The target is UPF0102 protein H0W16_04195 from Actinomycetota.

Target sequence: MNHGERAAARHYRLRGYRIVGANVRAGGHELDLVVRRGRRLVFVEVKERARDGFGGAAGAVDREKRRRVRRAAASWMQANPESAELEIGFEVAAITDGRLERLAFDMLEE

Starting nanobody, numbered sequentially along its chain: AVQLQASGGGFVQPGGSLRLSCAASGFTENSPDMNWFRQAPGKEREFVSEILRRGGSTYYADSVKGRFTISRDNSKNTVYLQMNSLRAEDTATYYCAKDSDDIDAGGAGFYWGQGTQVTVSS

A model of the two together, with the target as the first chain:
């Protein structure tokens, strides 16, 4: 895992999540992190940018990237069928200028 | 320095309600990510609830979902935890915590407040 991914993983662990996947290839795409807390399972895209990036790190996760993540998650869930009973979430861990912000995919669409 | 003051704990019967408050200061960002944790005697500190800065997304541990509600007052830098339908297993010291979003800071986690005791007993 790179520096940003290690920072994101630590962030989730401190909030009671367990890392159940890191840099996992599924459906022809790579999932950065898959994390679980009880019955909640979250697919996390990690993005890190310097301050001069367009829209910061959150802006780097556009609609097409979100589609690819959802497709990869579907493939991962097929390989992990117990996940069908879990509450599924999609989040970005956006690191801009060394500061991490968590955003749900739904917040990026609005 | 970041200052967090949790209050509102007390003794309550099963089925009762309490509202915890966390007044926060000593930082420049408005409405930072905020968390509630709890620790029962002899157990590890565990996640209870969180409220994120953008959009106000909220999340809960499975054991409290449907009974507890996290909220904030944007004008007062105060976060609340409304606890309804309390049970004996909710007995714990409750802590509020501010996210340290700096990935390179030592600790890379939370600033912690002092806890407030919640005791649920028949």
């Amino acid at each position: 895992m790179n520096h940003g991914e290690r920072a994101a993983a630590r962030h989730y662990r401190l909030r009671g999540y367990r890392i159940v996947g890191a840099n996992v290839r599924a459906g022809g795409h790579e999932l950065d992190l898959v994390v679980r807390r009880g019955r909640r399972l979250v697919f996390v895209e990690v993005k890190e940018r310097a301050r001069d990036g367009f829209g910061g790190a959150a802006g780097a996760v556009d609609r097409e990237k979100r589609r690819r993540v959802r497709r990869a998650a579907a493939s991962w869930m097929q390989a992990n069928p117990e996940s069908a009973e879990l509450e599924i979430g999609f989040e970005v861990a956006a690191i801009t200028d060394g500061r991490l912000e968590r955003l749900a995919f739904d917040m990026l669409e609005e | 320095a970041v200052q967090l003051q949790a209050s509102g704990g007390g003794f309550v019967q099963p089925g009762g309600s309490l509202r915890l408050s966390c007044a926060a200061s000593g930082f420049t960002e408005n409405s930072p990510d905020m968390n509630w944790f709890r620790q029962a005697p002899g157990k590890e500190r565990e996640f209870v609830s969180e409220i994120l800065r953008r959009g106000g997304s909220t999340y809960y541990a499975d054991s409290v979902k449907g009974r507890f509600t996290i909220s904030r007052d944007n004008s007062k830098n105060t976060v609340y935890l409304q606890m309804n339908s309390l049970r004996a297993e909710d007995t714990a010291t409750y802590y509020c915590a501010k996210d340290s979003d700096d990935i390179d800071a030592g600790g890379a986690g939370f600033y912690w407040g002092q806890g407030t005791q919640v005791t649920v007993s028949s």

Every structure and outcome here is a computed prediction, not a laboratory measurement.

The first mutant carries L52E in CDR2, where the leucine rests against the target's R102. Relative to the starting design, this replacement makes the nanobody a far poorer predicted binder. No reliable binding pose emerges, so the reason is an inference: a nonpolar contact with the arginine may matter more here than an opposite charge. The starting sequence remains the working design.

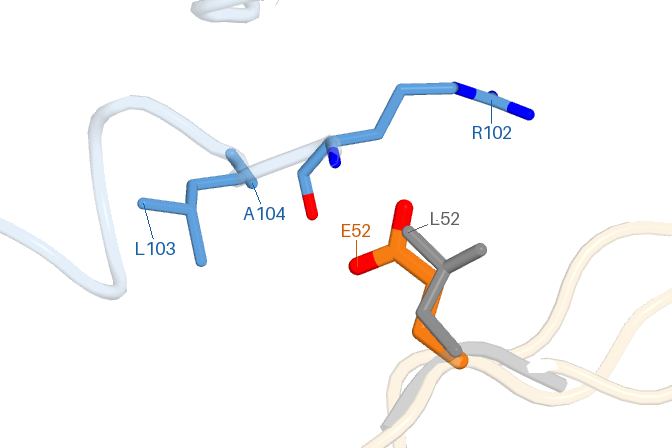
L52E beside target R102, L103 and A104, with the old side chain in gray, the new one in orange and target residues in blue. These views use one predicted model apiece and draw its polar contacts as dashes; the text counts only contacts that most of the models share.

A108P alters a CDR3 alanine that only grazes target L14. Predicted binding goes up sharply, and this mutant becomes the working design. The proline lies against the target's helical residues A7, R10 and H11, probably filling out the interface while stiffening the loop. The gain comes despite the loss of a salt bridge from binder E50 to target R37 and a backbone hydrogen bond from binder I103 to target R10.

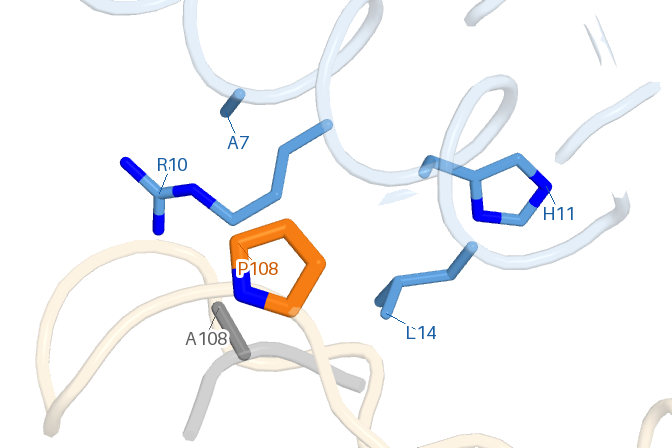
A108P with target A7, R10, H11 and L14.

I103V shortens a CDR3 side chain nestled among target A7, I95, G98 and L100. The modelled affinity is compromised, and isoleucine stays. Valine keeps these neighbors and the main-chain hydrogen bond with G98, and even touches target H3, but with one carbon fewer it may fill this largely nonpolar site less well.

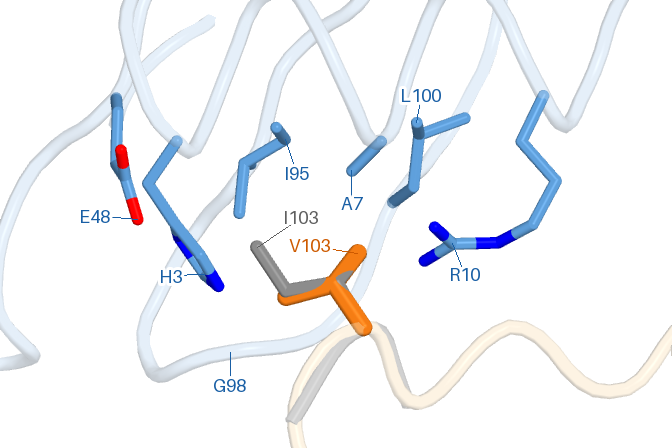
I103V among target H3, A7, I95, G98 and L100.

Y59K replaces a CDR2 tyrosine that leans on target R40 and hydrogen-bonds to target E91. The mutant is predicted to bind far more weakly than the working design and is set aside. It cannot be placed on the target with confidence. Lysine could in principle pair with E91, but it lacks the ring and would bring positive charge close to R40.

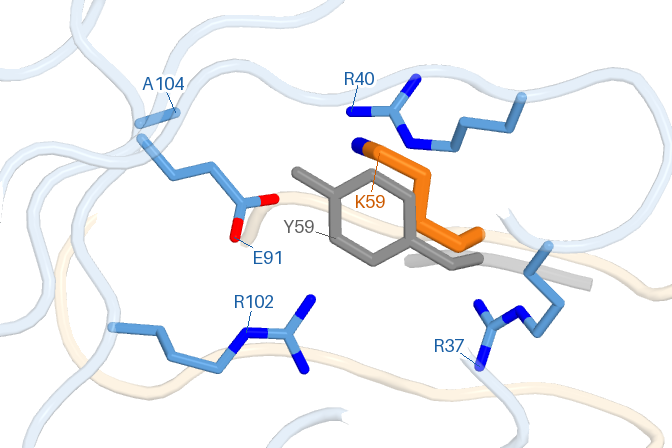
Y59K near target R37, R40, E91 and R102.

P108E exchanges the proline lying against target A7, R10 and H11 for glutamate. Its effect is to reduce predicted binding, so proline is kept. The glutamate finds no lasting partner, and binder D101 no longer packs against target L100, although binder E50 regains its bridge to target R37. Shape appears to count for more than charge at this position.

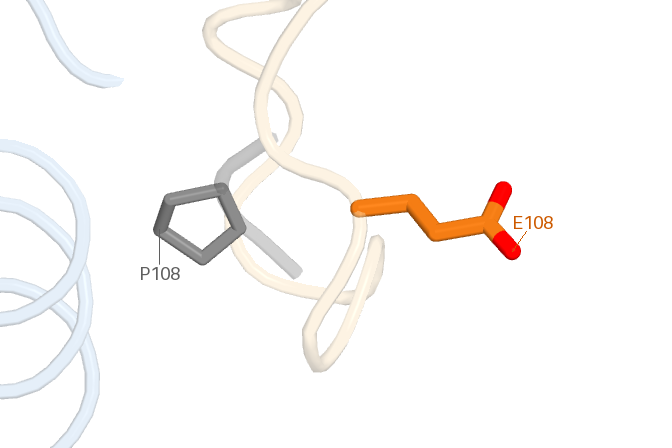
P108E in the binder, with no target residue close enough to be drawn.

N35Q lengthens a CDR1 amide that just brushes target R15. Compared with the working design, this makes a poorer binder in the prediction, and asparagine is retained. Glutamine touches R15 just as lightly, so the contacts do not explain the loss.

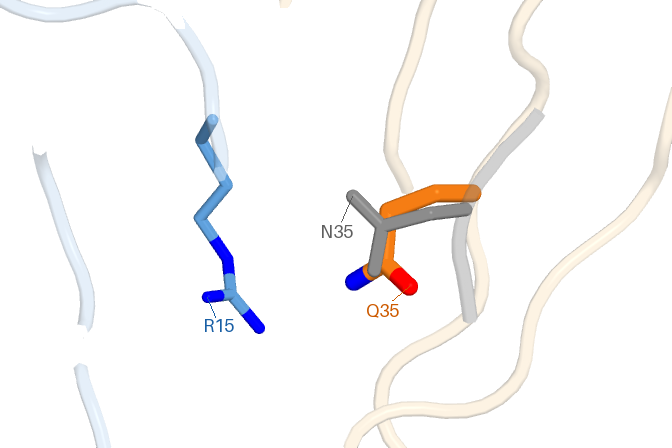
N35Q beside target R15.

E29F and D102N come together. The CDR1 glutamate has no stable contact with the target, while the CDR3 aspartate forms a salt bridge with target R99. Computed binding goes up, and both replacements enter the working design. F29 likewise finds no steady partner, and N102 only skims target G98 and R99. The contacts offer no clear reason for the gain.

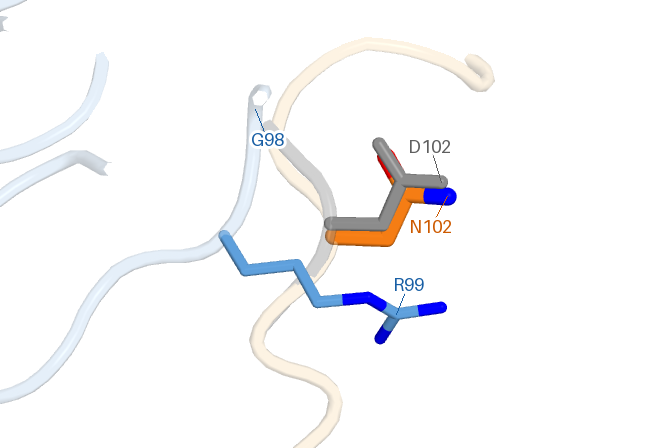
D102N with target G98 and R99.

The next mutant pairs E50D with G109Y. In the working design, E50 of CDR2 lies against target R15 and forms salt bridges with it and R102, while G109 of CDR3 grazes target L14. The pair gives an improved predicted affinity and is carried forward. D50 keeps both bridges, and Y109 makes only glancing contact with target R10 and L14. Binder N102 now settles against target R99, and binder I103 gains packing and a backbone hydrogen bond with target H3. CDR3 may be better seated, though neither replacement can be credited alone.

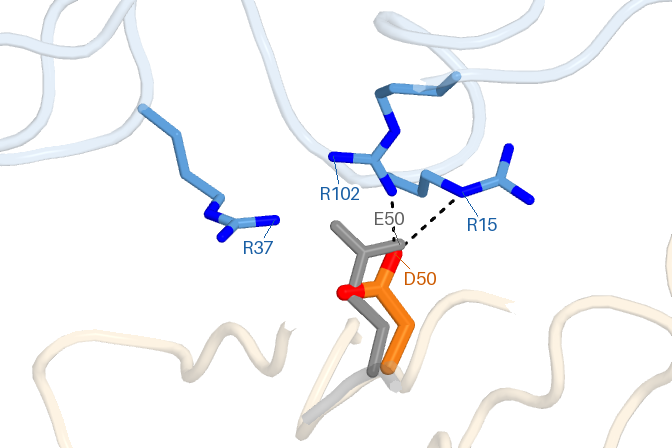
E50D among target R15, R37 and R102.

D101A is combined with I103V. Binder D101 lies along target R99 and L100, making a salt bridge with the first and a main-chain hydrogen bond with the second, while I103 fills the neighboring nonpolar site. The mutant is expected to be a far poorer binder than the working design and is dropped. It yields no dependable pose. Valine was already unfavorable alone, and losing the salt bridge plausibly adds to the cost.

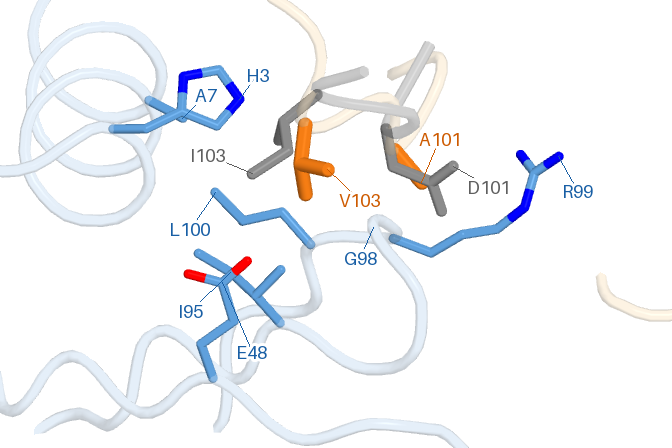
D101A and I103V with target A7, I95, G98, R99 and L100.

L52A and D101T change the leucine that meets target R102 and the aspartate that pairs with target R99. Together they reduce predicted binding greatly, and neither is kept. The modelled complex is too uncertain to supply contacts. Alanine offers less nonpolar surface and threonine has no charge, so either or both could be responsible.

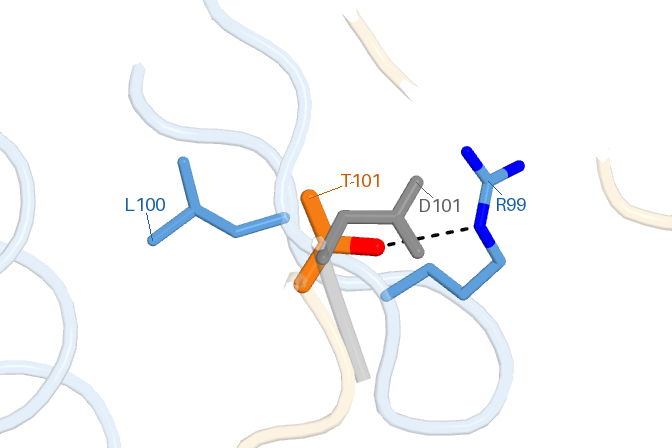
D101T beside target R99 and L100.

D101N with P108A alters the same partner of target R99 along with the proline, which in the working design covers target A7, R10, H11 and L14 and makes a backbone hydrogen bond to R10. The replacements make the nanobody a much poorer predicted binder, and the working design stands. No trustworthy pose results. Asparagine preserves size but not charge, yet the return to alanine undoes a large gain and could explain much of the loss itself.

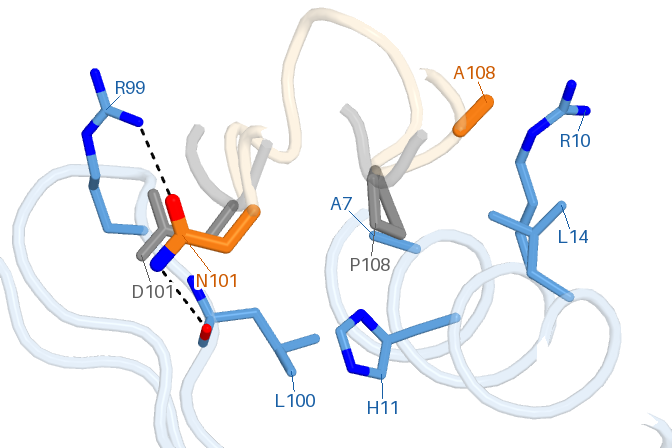
D101N and P108A with target A7, R10, H11, L14, R99 and L100.

F110Y adds a hydroxyl to the CDR3 ring that rests on target L14 and R15. Modelled binding falls steeply, so phenylalanine stays. The mutant has no well-defined placement on the target. Perhaps the tip of the ring sits where a hydroxyl finds neither room nor a hydrogen-bonding partner.

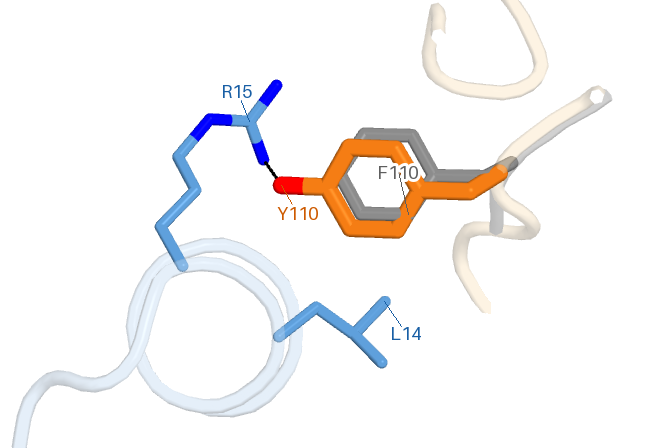
F110Y beside target L14 and R15.

D101W and Y109D replace the aspartate held against target R99 and L100 and the tyrosine that brushes target R10 and L14. The computed affinity is severely compromised, and the pair is discarded. W101 still touches R99 but has neither the salt bridge nor the main-chain bond to L100, and binder I103 also loses contact with L100. D109 bridges to R10 and lies against L14, while binder N35 and R53 gain polar links to target R15 and E101, respectively. These additions apparently cannot offset the loosened grip on the target strand.

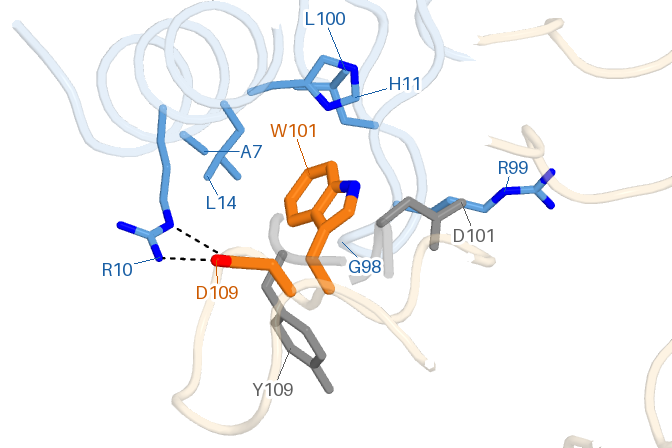
D101W and Y109D with target R10, L14, R99 and L100.

N102D restores aspartate where the binder's asparagine lies against target R99. Predicted binding is on par with the working design, which keeps N102. The aspartate rests on R99 in the same way, without a salt bridge. Charge here seems to matter little, which cautions against crediting the earlier paired gain to D102N.

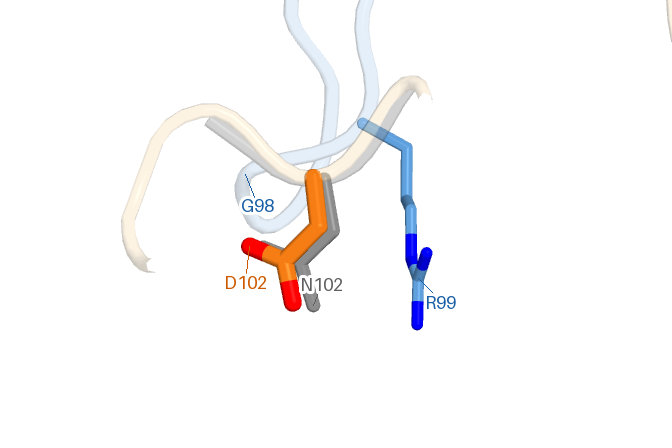
N102D with target G98 and R99.

N35D and R54H alter the asparagine at the edge of target R15 and a CDR2 arginine that bridges to target E101 and touches L103. They leave predicted binding essentially as it was, and the working design is unchanged. D35 forms a salt bridge with R15, H54 hydrogen-bonds to E101 while staying against L103, and binder D99 gains a hydrogen bond to target H11. An ion pair gained may balance an ion pair lost.

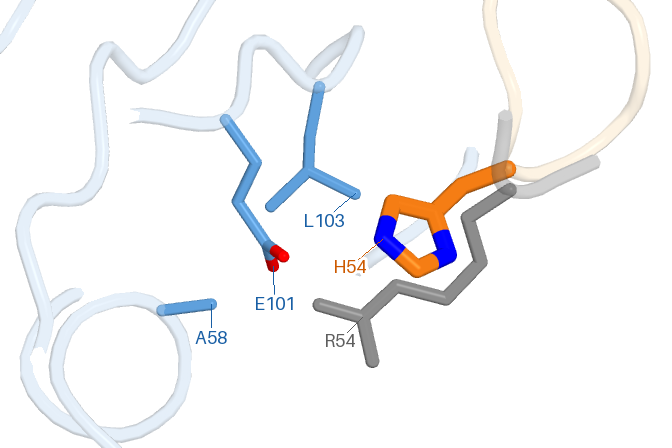
R54H near target A58, E101 and L103.

F110W enlarges the ring that sits on target L14 and R15. Relative to the working design, it makes a poorer predicted binder and is not adopted. Tryptophan keeps both contacts and adds a hydrogen bond to the L14 backbone, but the surrounding network shifts. Binder D33 gains bridges to target R15 and R102, while binder D50 and R54 lose theirs to R15 and E101, and binder F47 parts from R15. The bulkier ring probably disturbs more than it adds.

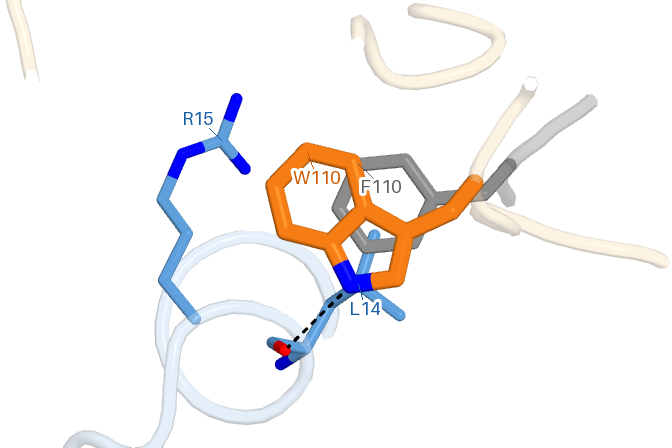
F110W beside target L14 and R15.

The best design of the series carries E29F, E50D, D102N, A108P and G109Y. It has a confidently modelled interface and is predicted to bind far better than the start.

Its sequence: AVQLQASGGGFVQPGGSLRLSCAASGFTFNSPDMNWFRQAPGKEREFVSDILRRGGSTYYADSVKGRFTISRDNSKNTVYLQMNSLRAEDTATYYCAKDSDNIDAGGPYFYWGQGTQVTVSS

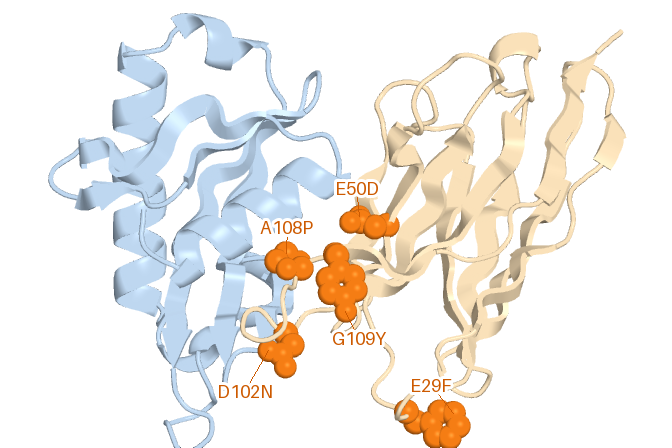
The whole final complex, with the target in pale blue, the binder in pale orange and side chains that differ from the start as orange spheres.

Against this target, the predictions favor closely fitted nonpolar side chains in CDR3: proline at 108 on the helical surface from A7 to L14, isoleucine at 103 among A7, I95 and L100, and phenylalanine at 110 over L14 and R15. Acidic binder residues meet the target's arginines, with D50 bridging R15 and R102, D99 pairing with R15, and D101 holding R99. Every mutant lacking D101 fares far worse, although each also carries another replacement. In CDR2, leucine at 52 and tyrosine at 59 appear to supply uncharged surfaces against target R102 and R40.

Binder position 102 accepts either asparagine or aspartate, and histidine is tolerated at 54, at least alongside D35. The predictions disfavor glutamate at 52 or 108, lysine at 59, glutamine at 35, a shorter side chain at 103, and a larger or more polar ring at 110. They favor preserving these fitted contacts over trading them for new salt bridges elsewhere.